User: The target is a DUF306 domain-containing protein from Novosphingobium.

Target sequence: MTARTSIRRSACIALLLATTSACASLDAREERQSALIGPTWRLAGIVEGDAQTTLTAQQSQELTLTFNVKGEAHFRLACNTGNARWTAQFMEGRIQITPIATTRKLCPDPEIANRVGRELPGDRRYRFSPDEKTMFIQSDTVTFRFVDSAA

Starting minibinder: DAELTRKMAKILMRIYEEARREGRTNFKEVAREKVEEVKKASGASLEEAKDFVENFIKISPNMNSYLSQ

Modelled complex:
Amino acid sequence: MTARTSIRRSACIALLLATTSACASLDAREERQSALIGPTWRLAGIVEGDAQTTLTAQQSQELTLTFNVKGEAHFRLACNTGNARWTAQFMEGRIQITPIATTRKLCPDPEIANRVGRELPGDRRYRFSPDEKTMFIQSDTVTFRFVDSAA
Amino acid sequence: DAELTRKMAKILMRIYEEARREGRTNFKEVAREKVEEVKKASGASLEEAKDFVENFIKISPNMNSYLSQ
Repeated sequence: MTARTSIRRSACIALLLATTSACASLDAREERQSALIGPTWRLAGIVEGDAQTTLTAQQSQELTLTFNVKGEAHFRLACNTGNARWTAQFMEGRIQITPIATTRKLCPDPEIANRVGRELPGDRRYRFSPDEKTMFIQSDTVTFRFVDSAA
Repeated sequence: DAELTRKMAKILMRIYEEARREGRTNFKEVAREKVEEVKKASGASLEEAKDFVENFIKISPNMNSYLSQ
């Protein structure tokens, strides 16, 4: 009788461990949420489902983002520049980015820049790596991985 | 000065976390109460700390504070 009860309790503990991992992620995000403002962020990768795109260093240096305290988001988008407005709920790890107003040069390799311009704006979740050198911004379908250009 | 801005943001986020733990919900009021702490801990001038605090309030609407009105 007691062995069967212990087995069922072990299964419940496994579920609690999964929820504990989610709680740990939220705690880490709260501690690091102030890192958003100041860095020049370079796009290093895009994750969509099982697909991963890793940018070359050359691509990454042409795809940048800053957030300033005046509510301005400034973008380098390949050979174009872009500007948007932003707000955040820092304790909740949510950010709102308006549509990006861009210059309209014909760039030689525009696909990643166009994807950023199309998919990043909106009401998004964001989080940081423990060292604050990596920022993740997540839409419903894609996760953008940014790295601090000073790192 | 990006380094000073990062420092003031970290200080004010720590202040917000403390205020949340104390049950405060009006974070605009909290931020304005703490301008001198932001100045002292960051090394900013008073005008820099005031300007930062007012800008930070504008970019950080708190949905919990809004909903509790």

Model: Every structure and change in binding described here is a prediction, not a measurement.

User: Taking the starting minibinder as the template, how do the substitutions Y16Q and K58F fare?

Model: The pair scores far below it. Y16 in helix 1 normally leans on target M91, and K58 in helix 3 brushes target T87. The candidate has no reliable bound arrangement, so contacts cannot show which substitution is responsible.

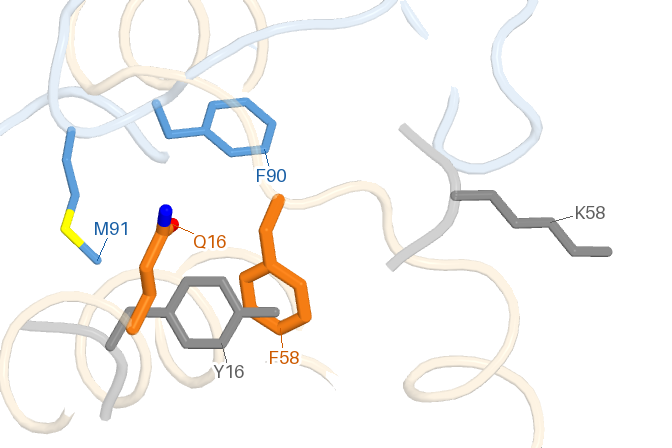
Y16Q and K58F overlaid on the template's pose near target F90 and M91, with old side chains gray, new ones orange and target residues blue. Throughout, dashed lines are the polar contacts of just the one model drawn; the discussion ignores those that don't recur across predictions.

User: What do E17L and N64D do?

Model: Computed binding goes up, and this candidate becomes the template. In helix 1, E17 only grazes the target's E30 and M91, whereas L17 rests against its D27, E30 and E31. Removing a negative charge beside that acidic patch plausibly helps. Binder R6 also gains a salt bridge to target E132. Binder position 64, in helix 4, has no lasting contact either way, though its contribution cannot be separated out.

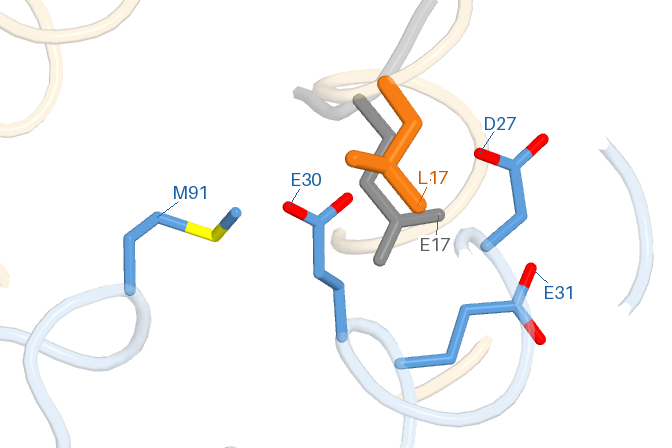
E17L beside target D27, E30, E31 and M91.

User: What about N55L with F56K?

Model: They are predicted to be severely damaging, and no dependable complex emerges. In helix 3, N55 lies against target V69 and K70, and F56 against I37, V69 and F90. Burying lysine's charge among those hydrophobic residues is a likely cost, although N55L may contribute.

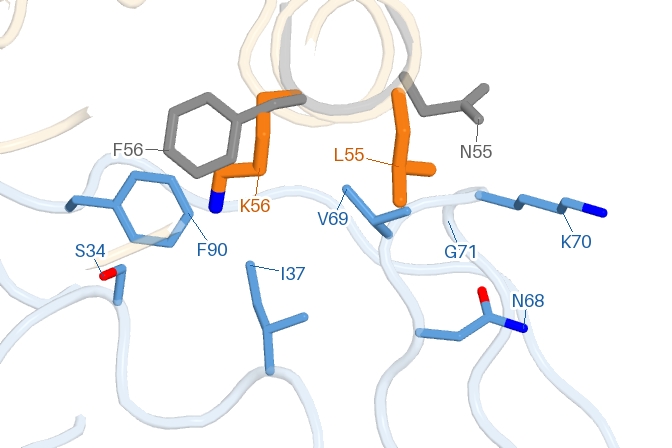
N55L and F56K overlaid on the template's pose near target I37, V69, K70 and F90.

User: And A9D with Y66F?

Model: Computed binding goes down sharply, leaving the binder's placement uncertain. A9 in helix 1 sits close to target S34 and I37, where aspartate may not fit. Y66 in helix 4 contacts target M91 and hydrogen-bonds to E92, and phenylalanine lacks its hydroxyl. Either change could matter.

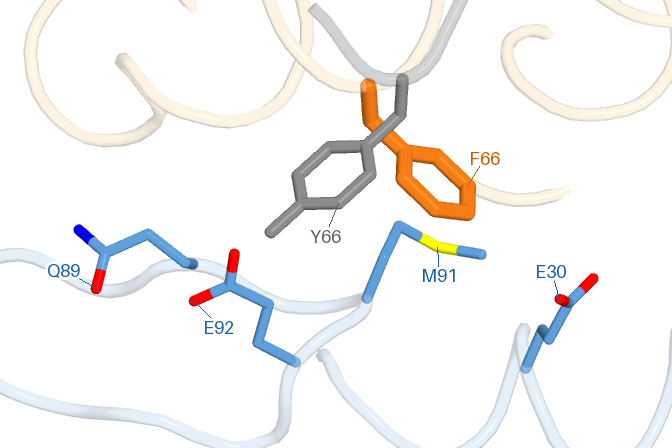
Y66F overlaid on the template's pose near target M91 and E92.

User: How do N55Q and F56I compare?

Model: They are predicted to be tolerated, with no clear gain, so the template stays. Q55 keeps target V69 but loses K70, and I56 keeps only F90. New contacts, including binder P61's backbone hydrogen bond to target Q89, may offset losses here and elsewhere.

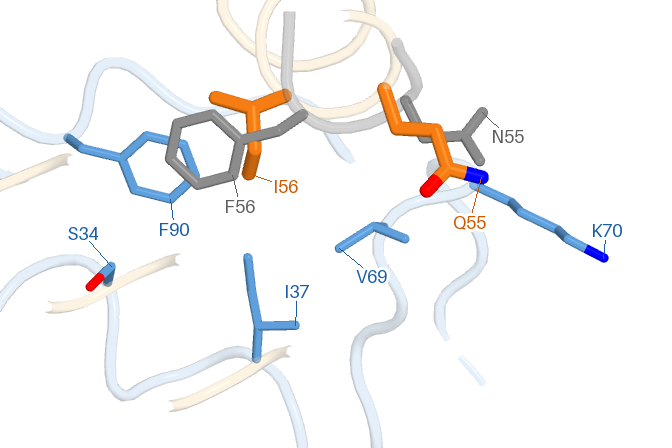
N55Q and F56I beside target I37, V69, K70 and F90.

User: What does T5S do alone?

Model: It scores above the template and is kept. T5 in helix 1 presses on target I37 and G38, while serine, one methyl smaller, just brushes I37. Binder A9 gains a backbone hydrogen bond to target S34 and packing against I37, suggesting that the helix settles closer.

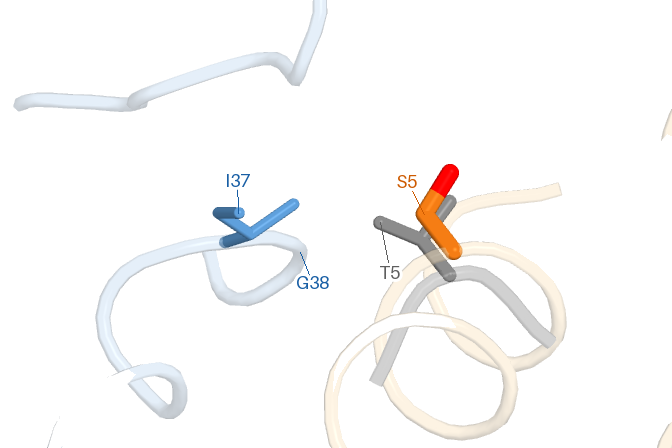
T5S beside target I37 and G38.

User: And S68K?

Model: Computed binding is essentially unchanged, and the template stands. Neither residue at this helix 4 position engages the target steadily, although binder R20 loses its salt bridge to target D27.

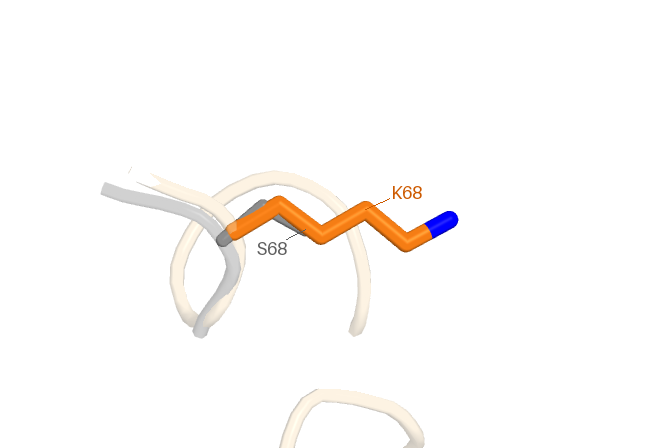
S68K, with no target residue near enough to draw.

User: What happens with R20G and F56W?

Model: The candidate scores below the template. Glycine removes helix 1 salt bridges to target D27 and E30, while W56 keeps target I37 and F90 but trades V69 for S34. Hydrogen bonds from binder A9 and Y66 also disappear. Glycine may loosen the helix, or the larger ring may shift the fit.

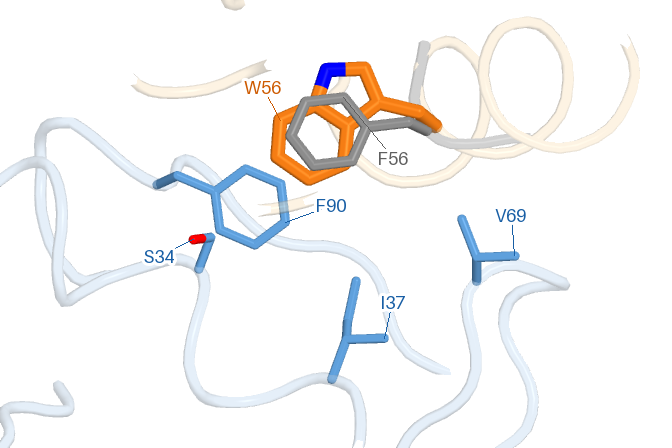
F56W beside target S34, I37, V69 and F90.

User: How does A9K fare?

Model: It is predicted to be highly damaging, with no trustworthy docked structure. A9 nestles against target I37 and bonds through the backbone to S34, so there is probably too little room for a long, charged side chain.

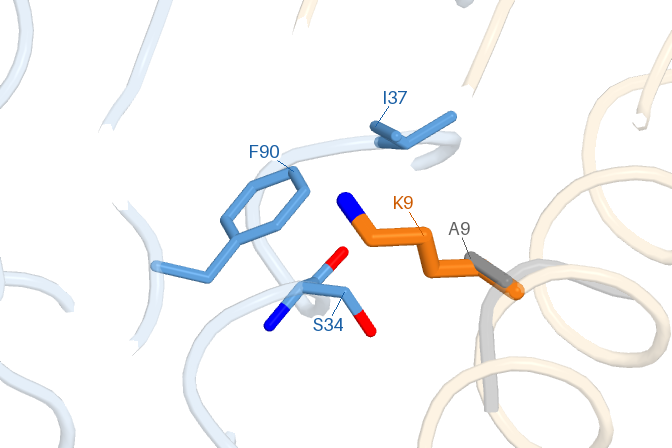
A9K overlaid on the template's pose near target S34, I37 and F90.

User: And I59S?

Model: Computed binding goes down steeply, and the binder cannot be placed reliably. I59 in helix 3 fits against target V69 and W86 and forms a backbone-to-backbone hydrogen bond with A88. Small, polar serine presumably cannot supply the packing around that bond.

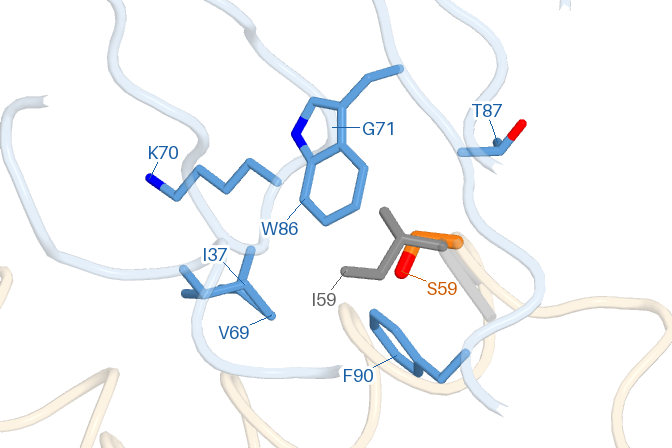
I59S overlaid on the template's pose near target V69, W86 and F90.

User: What if Y66M accompanies I59S?

Model: This also scores far below the template, with no settled binding mode. Methionine cannot reproduce tyrosine's hydroxyl bond to target E92, but I59S alone already suffices for a large predicted loss.

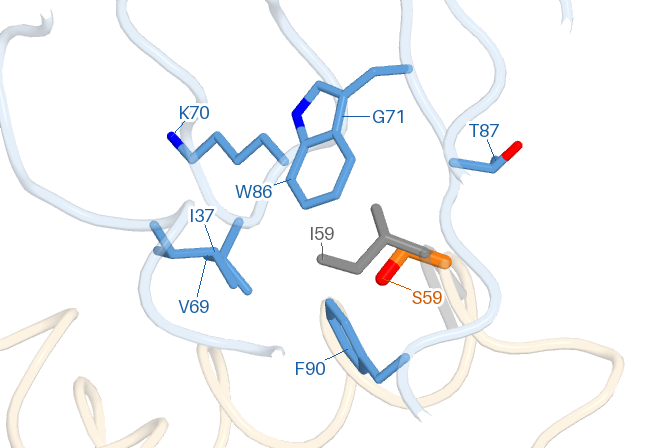
I59S from this pair overlaid on the template's pose near target V69 and W86.

User: What about D51E with Y66R?

Model: The pair scores about level with the template and is not adopted. R66 still lies against target M91 and E92, without the hydrogen bond, which therefore seems dispensable. In helix 3, E51 just reaches target K70, where D51 has no lasting contact.

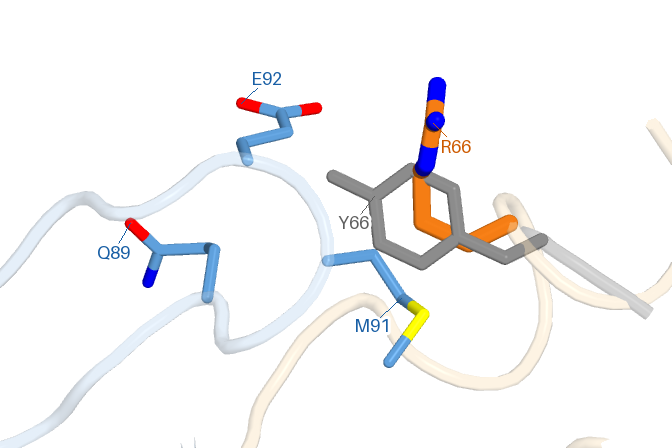
Y66R beside target Q89, M91 and E92.

User: How do A9S and L17R do?

Model: Computed binding goes down. S9 only skims target S34 and I37, losing the backbone hydrogen bond. R17 forms a salt bridge to target D27 but gives up E31, and binder R20 loses its own bridge to D27. The new charge pair may not make up for the lost contacts.

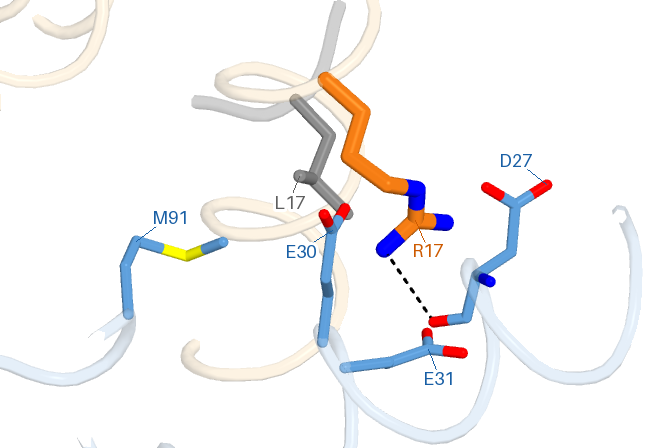
L17R beside target D27, E30, E31 and M91.

User: And N62G?

Model: It is predicted to be tolerated, leaving the template as it is. This loop asparagine only grazes target Q89, so glycine apparently sacrifices little.

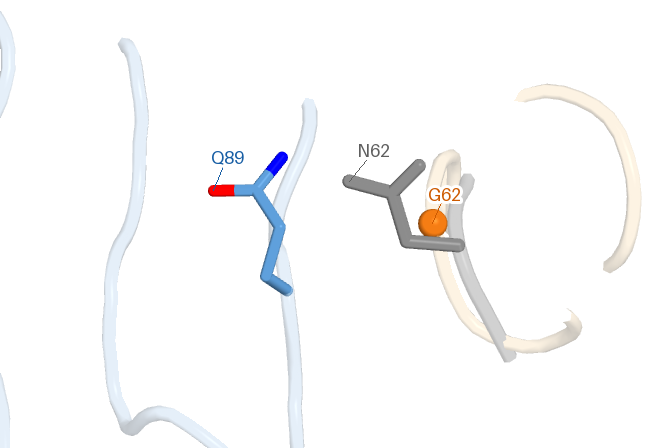
N62G beside target Q89.

User: What does L17R do alongside S60N?

Model: Together they are predicted to be damaging. R17 bridges to target D27 and E31 but leaves E30, while loop residue 60 still touches target F90. Binder A9 loses its hold on target S34 and I37, as does R6 on P39. Added salt bridges thus guarantee no predicted gain, though neither substitution is isolated.

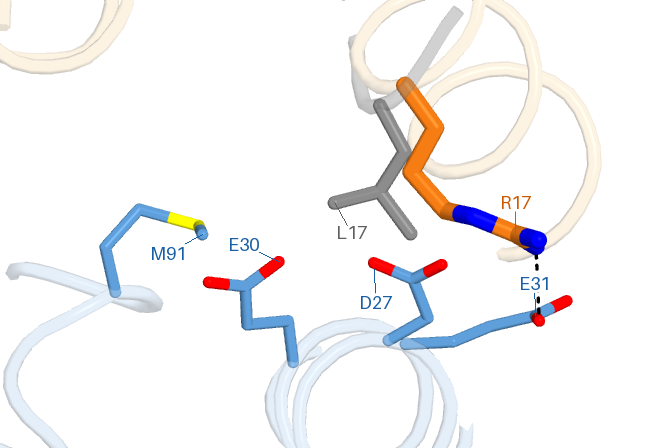
L17R near target D27, E30 and E31.

User: What about Y16A with R20K?

Model: Computed binding goes up, and both join the template. A16 retains only a light touch on target M91, and K20 loses the salt bridges to target D27 and E30. However, binder M13, L17 and M63 all gain packing against M91. Removing the bulky ring may let them close around it, outweighing lost contacts that include those of binder A9, but the credit belongs to the pair.

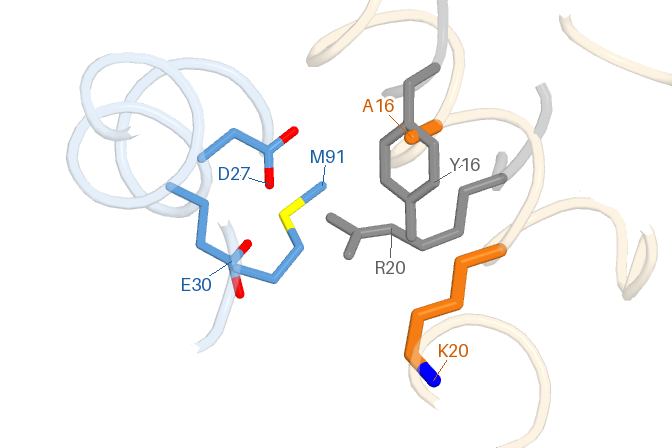
Y16A and R20K beside target D27, E30 and M91.

User: How do K10H and S60Y compare?

Model: They score far below the new template. In helix 1, H10 touches target S34 instead of forming lysine's salt bridge with E132. Y60 spreads from target F90 onto W86 and A88, while binder F56 loses target I37. Lost charge pairing, crowding at the loop, or both could explain it.

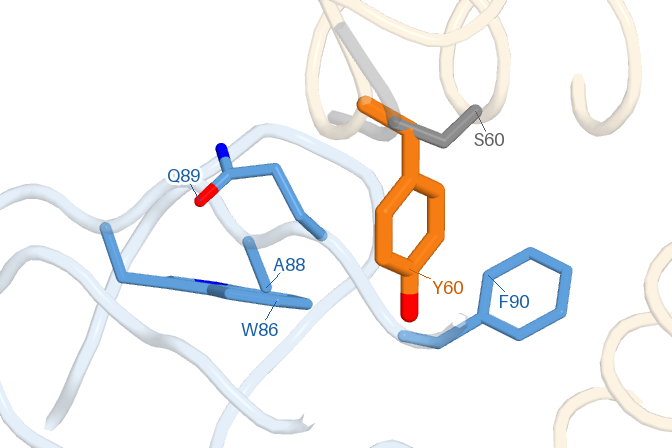
S60Y beside target W86, A88, Q89 and F90.

User: And I59T?

Model: It is predicted to be strongly damaging. Threonine keeps target W86 and the backbone bond to A88 but loses V69 and F90. As with serine, the inference is that this site needs hydrophobic bulk.

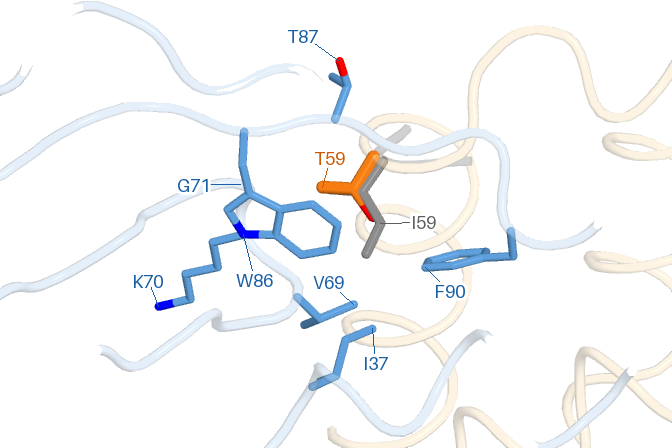
I59T beside target V69, W86 and F90.

User: What does F56L do?

Model: Computed binding goes down by a large margin. Leucine retains target V69 and F90 but misses I37, suggesting that phenylalanine spans this patch better. Yet isoleucine also misses I37 and is predicted to be tolerated alongside N55Q in an earlier template, so contacts do not fully explain the drop.

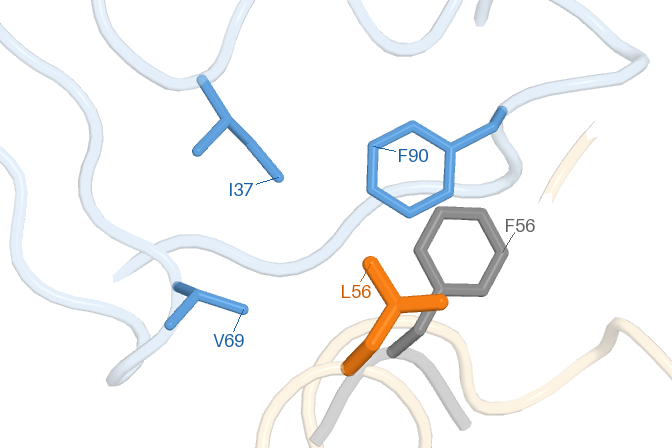
F56L beside target I37, V69 and F90.

User: Which design is best overall?

Model: The template carrying T5S, Y16A, E17L, R20K and N64D, which scores far above the start and has a confidently predicted interface.

Final sequence: DAELSRKMAKILMRIALEAKREGRTNFKEVAREKVEEVKKASGASLEEAKDFVENFIKISPNMDSYLSQ

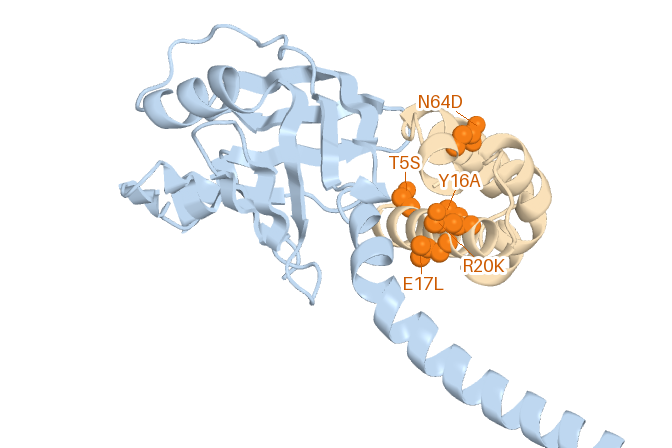
The final complex, with the target pale blue, the binder pale orange and side chains that differ from the start as orange spheres.

User: What does this target want from a binder?

Model: The predictions favor a hydrophobic center: binder F56 spanning target I37, V69 and F90, and binder I59 against V69, W86 and F90, with its backbone bonded to A88. Binder M13, L17, M63 and Y66 gather around target M91. At the edges, positive side chains meet the target's acids, with binder K10, R14 and R21 paired to E132, E31 and D27 respectively.

They also favor small residues at binder positions 5 and 9 and, on evidence from paired substitutions, small ones at 16 and 60 and leucine over a charged residue at 17. Positions 62 and 68 appear permissive. The changes to avoid are charge or bulk at 9, polar residues at 59 and, in most settings tried, replacing the phenylalanine at 56.